# Designing a minibinder against CheD

A binder for this site on the probable chemoreceptor glutamine deamidase CheD has to solve two chemical problems together. It must cover nonpolar side chains scattered over loops, strands and helices, and it must accommodate the hydroxyls and backbone groups among them, which give up their water when covered. No experiments were used here: all structures and effects on binding are computational predictions.

Target sequence: MMERQNIGIADMKLARGQGTLVTYALGSCIGICLWDPLLKIGALVHIMLPINMETNRTSPFKYADTGIRLTISKMEFMGAKRTRIIAKIAGGAKMFNVPANSNLGNIGQRNIESVHQVLRQEGIRLLKEDVGGSAARTLFFDVATGEGTVKIYGNVERKL

Starting binder, 63 residues: NFNIKKMMEIALSSKDLKEAKEELKKTYKRYKEAKPGSEEAKELKNVLKAMFKEIKLMLELMQ

The binder initially lay with helix 3 across the site, reaching from target Tyr153 to Leu104, while helix 2 added contacts with target Phe96 and Tyr153. Each variant was built on, and compared with, the best design so far, called the reference. Mutations always refer to the binder.

## Lys53→Asp, Glu54→Asp and Glu60→Ile

The Lys53→Asp, Glu54→Asp, Glu60→Ile variant was predicted to bind the target better, and it became the reference. All three positions lie in helix 3. Asp54 kept the glutamate's hydrogen bonds to the side chain and backbone of target Ser28, and packed against target Gly27, Ser28 and Met95 instead of Phe96. The shorter acid may have fitted this loop more closely, although the mutations were not separated. Asp53 touched target Ile9 as lysine had, and neither residue at position 60 made lasting contact. Binder Glu23 also gained a hydrogen bond to the backbone of target Asn97.

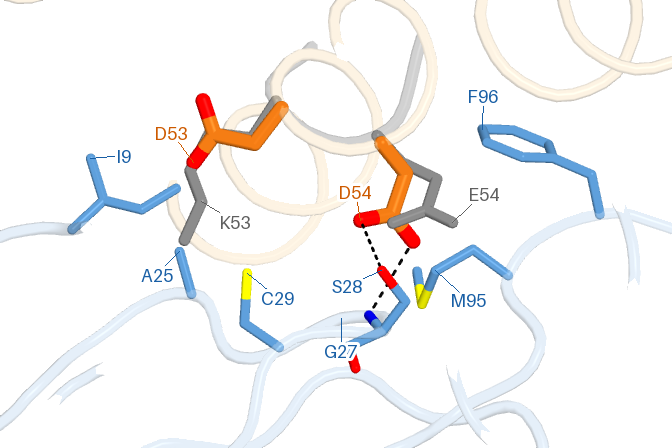
Glu54→Asp and Lys53→Asp near target Ile9, Gly27, Ser28 and Met95, with old side chains gray, new ones orange and target residues blue. These views use one predicted model apiece and draw its polar contacts as dashes; the discussion ignores those that don't recur across predictions.

## Ala20→Pro, Asn46→Ile and Leu57→Ile

Modelling of Ala20→Pro, Asn46→Ile and Leu57→Ile indicated improved binding, and all three were carried forward. Pro20 in helix 2 added target Val98 to alanine's contact with Phe96. In helix 3, Ile46 gave up hydrogen bonds to target Ala25 and Thr138 but still rested on Ala25, while Ile57 added target Met48 to Leu49 and Ile107. Broader nonpolar packing plausibly explained the gain, though no single mutation could be credited.

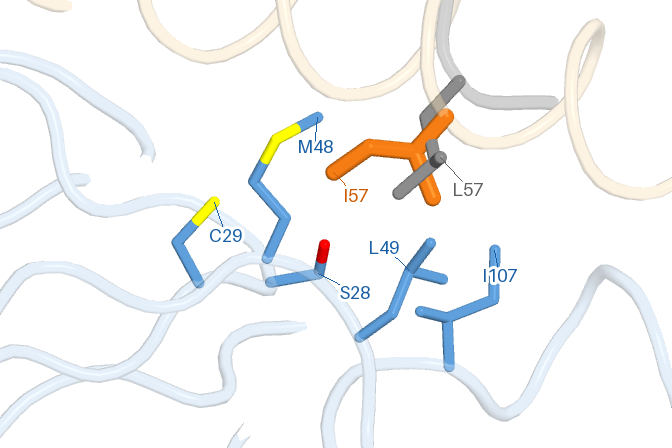
Leu57→Ile beside target Met48, Leu49 and Ile107.

## Glu43→Asp

The Glu43→Asp variant was expected to bind as strongly as the reference, which stayed in place. The shorter acid in helix 3 lost the hydrogen bond to the backbone of target Asn155, but kept the bond to Gly154 and the packing on Tyr153. These apparently sufficed.

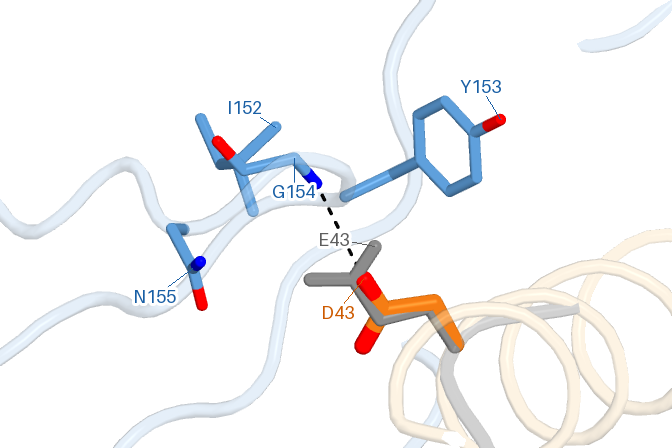
Glu43→Asp beside target Tyr153, Gly154 and Asn155.

## Met7→Glu

The Met7→Glu variant's predicted grip on the target was tighter than before, making it the new reference. Neither side chain at this helix 1 position made persistent contact with CheD, so the contacts did not explain the improvement.

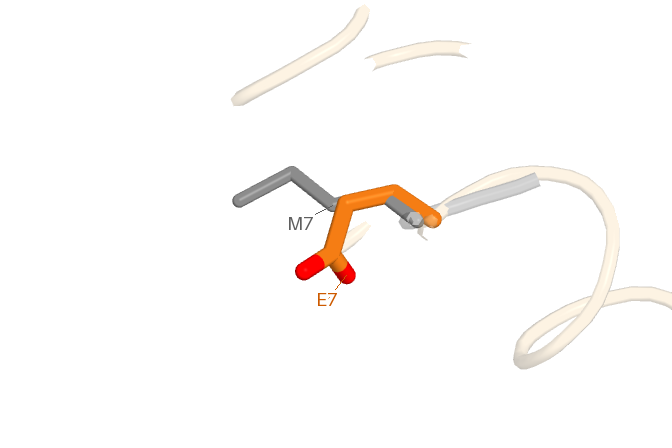
Met7→Glu, with no target residue near enough to be drawn.

## Glu23→Tyr

Relative to the reference, Glu23→Tyr gave an equivalent binder in the model and was not adopted. The tyrosine in helix 2 packed on target Phe96 but lost glutamate's packing and backbone hydrogen bond with target Asn97. Aromatic contact may have compensated. The hydrogen bond from binder Glu40 to target Tyr153 also disappeared, without evident cost.

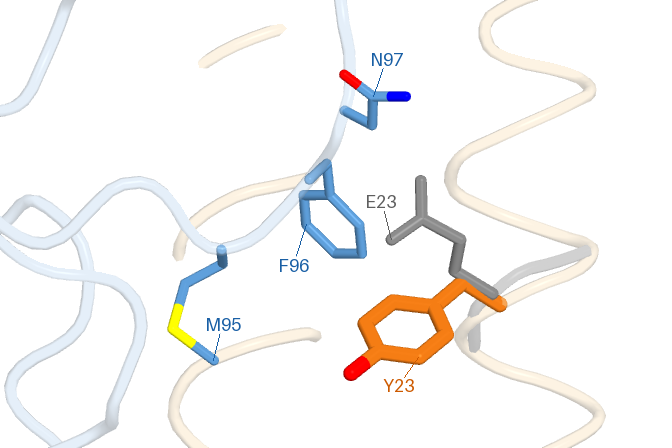
Glu23→Tyr beside target Phe96 and Asn97.

## Ala50→Val

The Ala50→Val variant was predicted to bind the target worse and was set aside. Alanine in helix 3 had touched target Ala25, and valine also reached Leu26, Met95 and Ala136. Meanwhile binder Arg30 and Glu40 lost their hydrogen bonds to target Tyr153. The branched side chain was probably too bulky for this close approach and shifted the binder. Extra contacts need not mean a better fit.

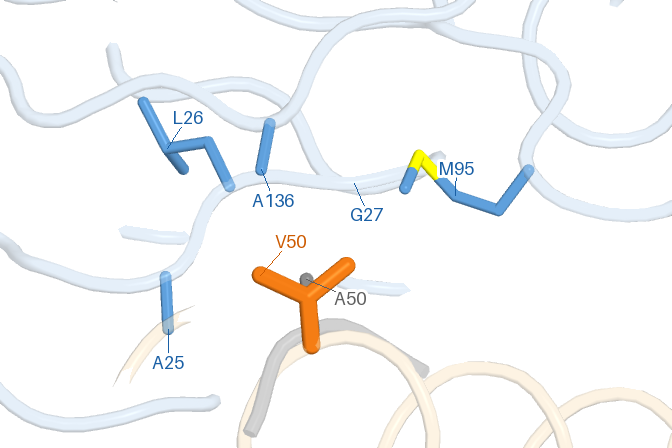
Ala50→Val among target Ala25, Leu26, Met95 and Ala136.

## Ile46→Thr

The calculation for Ile46→Thr showed essentially unaltered binding, and isoleucine remained. Threonine packed on target Ala25 as isoleucine had. Both branch at the β-carbon, which suggested that this helix 3 contact could accept a smaller, more polar residue of similar shape.

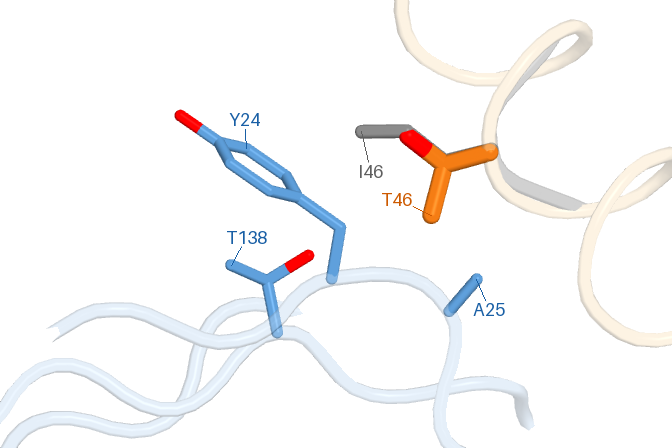
Ile46→Thr near target Tyr24, Ala25 and Thr138.

## Pro20→Ile, Val47→Ile and Asp53→Ile

The Pro20→Ile, Val47→Ile, Asp53→Ile variant was expected to bind less strongly and was dropped. Ile20 still met target Phe96 and Val98, and Ile53 still met target Ile9. Ile47, however, only grazed target Tyr153, against which valine had packed, and binder Arg30, Glu40 and Leu44 lost their hold on that tyrosine. The extra carbon at position 47 may have disturbed this cluster, but it was not tested alone.

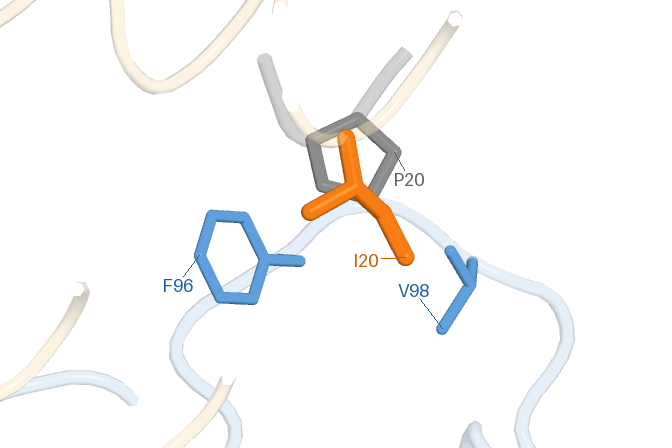
Pro20→Ile beside target Phe96 and Val98.

## Ala50→Val, Asp53→Asn and Ile60→Val

With Ala50→Val, Asp53→Asn and Ile60→Val, the modelled grip was far looser than before, and the reference stood. Val50 again reached target Leu26, Met95 and Ala136, while binder Ile46 came away from target Ala25. Asn53 kept the contact with target Ile9, and Val60 lost isoleucine's faint touch on target Met48 and Lys62. Since Val50 alone had cost less, removing the charge at 53 or trimming 60 probably added to the penalty.

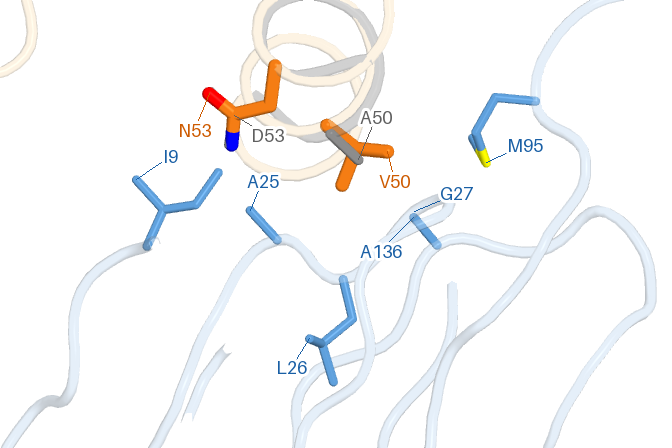
Ala50→Val and Asp53→Asn near target Ile9, Ala25, Leu26 and Met95.

## Leu24→Glu

Compared with the reference, Leu24→Glu made a poorer predicted binder and was not kept. Leucine in helix 2 had only brushed target Phe96, and glutamate made no lasting contact. So small a change explained little, although leucine may have helped support the binder's own helical packing.

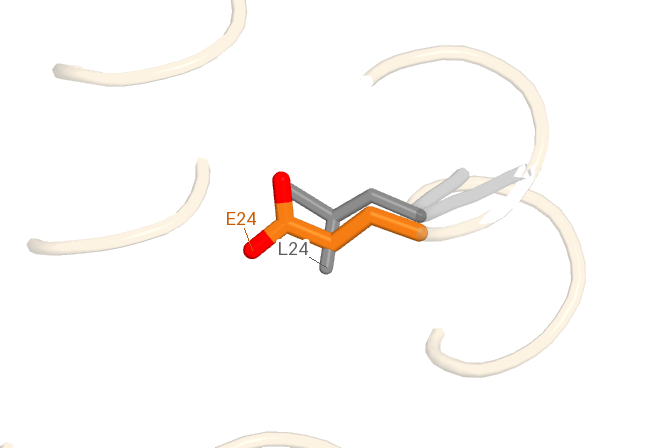
Leu24→Glu, with no target residue within drawing distance.

## Glu43→Asp with Glu7 present

The Glu43→Asp variant, now built on the reference containing Glu7, was computed to bind about as well and was not adopted. Aspartate again held target Tyr153 and the Gly154 backbone while releasing Asn155, consistent with either acid serving here.

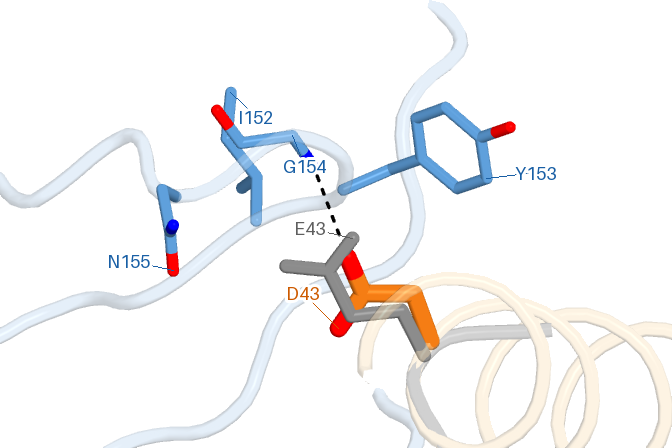
Glu43→Asp near target Ile152, Tyr153, Gly154 and Asn155.

## Asn1→Ser, Leu17→Ile and Leu44→Phe

For Asn1→Ser, Leu17→Ile and Leu44→Phe, the model reported impaired binding, so none was retained. Position 1 made no steady contact in either form, and Ile17, in a loop, lost a marginal contact with target Leu104. Phe44 in helix 3 failed to reproduce leucine's packing on target Tyr153, which also lost its hydrogen bonds from binder Arg30 and Glu40. The rigid ring may have fitted poorly, though its effect was not isolated.

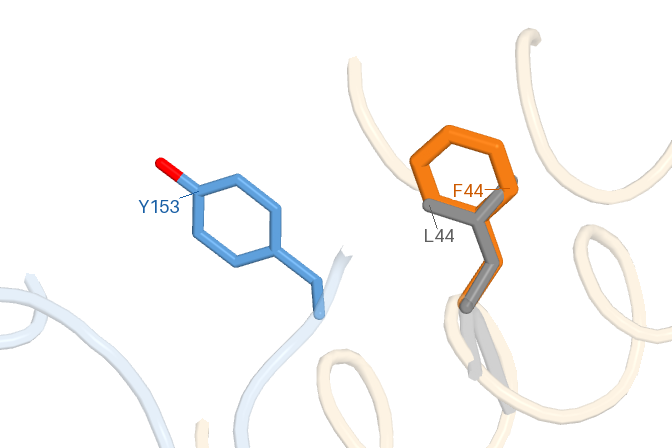
Leu44→Phe near target Tyr153.

## Lys49→Arg, Asp53→Arg and Asp54→Glu

The Lys49→Arg, Asp53→Arg, Asp54→Glu variant was predicted to bind less strongly and was discarded. Arg49 in helix 3 touched target Ala25 more lightly than lysine had, while Arg53 gained hydrogen bonds to the backbone of target Tyr24 and Ala25. Glu54 still bonded to the hydroxyl of target Ser28 but lost its backbone and the packing on Gly27. This again suggested that the shorter acid suited the loop, although the arginines could share responsibility.

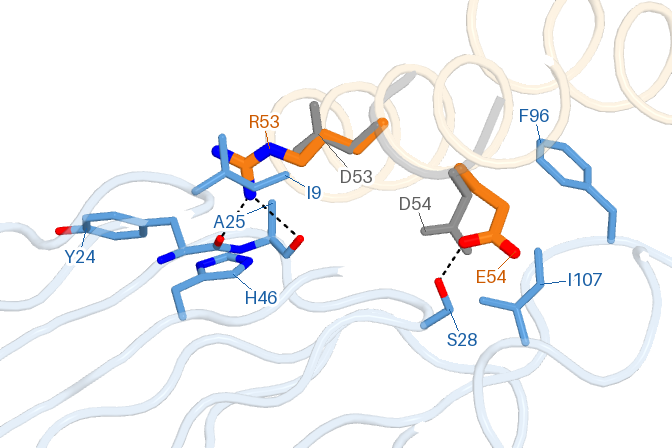
Asp54→Glu and Asp53→Arg near target Ile9, Tyr24, Ala25 and Ser28.

## Leu24→Trp, Lys49→Pro and Ile55→Val

The computed grip of the Leu24→Trp, Lys49→Pro, Ile55→Val variant was looser than before, leaving the reference unchanged. Trp24 lost leucine's slight contact with target Phe96, whereas Val55 in helix 3 kept isoleucine's packing there. Pro49 scarcely reached target Ala25, and hydrogen bonds to target Tyr153 and Gly154 disappeared. Proline lacks the amide hydrogen needed in mid-helix, so distortion of helix 3 was one plausible cause.

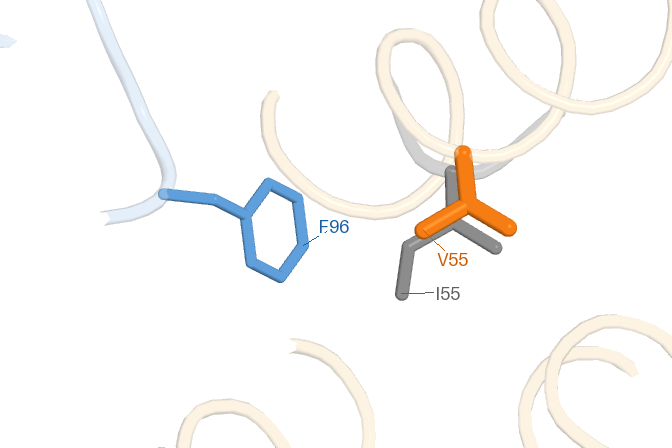
Ile55→Val beside target Phe96.

## Leu17→Glu, Glu43→Tyr and Leu61→Phe

Relative to the reference, Leu17→Glu, Glu43→Tyr and Leu61→Phe together gave a poorer binder in the model and were rejected. Glu17 lost the faint contact with target Leu104. Tyr43 packed on target Ile152 and Tyr153 but gave up glutamate's backbone hydrogen bonds. Near the end of helix 3, Phe61 kept target Leu49 but exchanged Leu104 and Ile107 for the polar Asn103 and Arg110. Either aromatic substitution could have contributed to the decline.

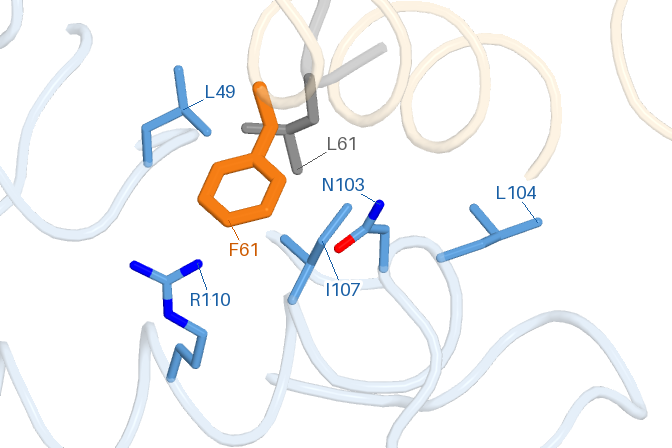
Leu61→Phe among target Leu49, Asn103, Leu104, Ile107 and Arg110.

## Asp54→Lys

The Asp54→Lys variant was predicted to bind far worse and was not carried forward. Lysine formed a hydrogen bond to the backbone of target Lys94, but lost the bonds to Ser28 and the packing on Gly27 and Met95. A carboxylate can accept hydrogen bonds from a hydroxyl and a backbone amide, whereas an ammonium group can only donate them. That mismatch, together with lysine's length, probably accounted for the large loss.

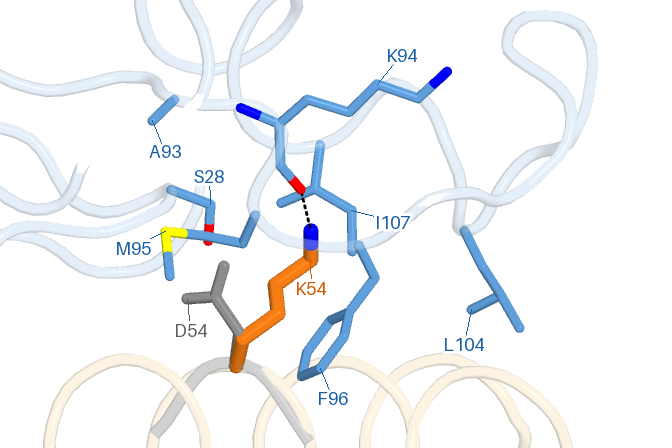
Asp54→Lys near target Ser28, Lys94, Met95 and Phe96.

## Asp53→Asn, Ile57→Leu and Met58→Ile

Modelling of Asp53→Asn, Ile57→Leu and Met58→Ile pointed to impaired binding, and the reference was kept. Asn53 still touched target Ile9, but Leu57 lost target Ile107. Ile58 in helix 3 only skimmed target Phe96 and Leu104, where the longer, flexible methionine had packed. Binder Glu23 also released target Asn97. Poorer coverage of the nonpolar patch was a likely explanation, though the individual effects remained unresolved.

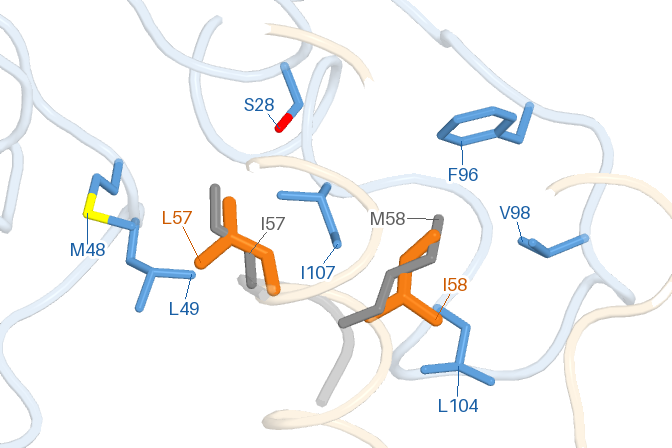
Ile57→Leu and Met58→Ile near target Met48, Leu49, Phe96, Leu104 and Ile107.

## The resulting design

The best design was the Met7→Glu variant, which also carried Ala20→Pro, Asn46→Ile, Lys53→Asp, Glu54→Asp, Leu57→Ile and Glu60→Ile. It was predicted to bind far better than the starting design, and its interface was modelled with confidence.

Final sequence: NFNIKKEMEIALSSKDLKEPKEELKKTYKRYKEAKPGSEEAKELKIVLKAMFDDIKIMLILMQ

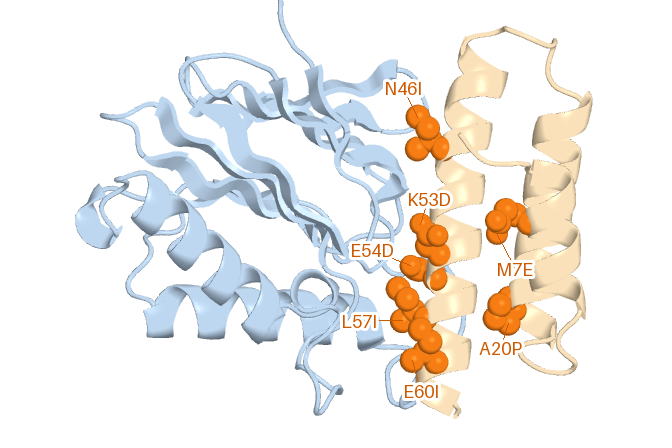
The final complex, with the target pale blue, the binder pale orange and side chains that differ from the start as orange spheres.

## What the predictions favor at this site

The predictions favored an intact helix 3 with a short acid at binder position 54, bonded to target Ser28, and a small alanine at 50, facing target Ala25. Lysine at 54 and valine at 50 were each unfavorable alone.

Nonpolar packing surrounded this center. Binder Pro20, Met51, Ile55 and Met58 covered target Phe96, while Ile57, Met58, Leu61 and Met62 covered the patch formed by target Met48, Leu49, Leu104 and Ile107. At the other end, target Tyr153 was held by binder Val47 and Leu44, the polar Arg30 and Glu40, and an acid at 43 that could be glutamate or aspartate. Binder position 46 accepted isoleucine or threonine, and 23 accepted glutamate or tyrosine. Glu7 and Leu24 were preferred for reasons the contacts left unclear.

Larger residues at binder positions 44, 47 and 61, proline at 49 and replacements of Asp53 appeared only in combinations predicted to bind worse, so they warrant caution without being individually excluded. Overall, the model favored side chains sized to the available space over added bulk.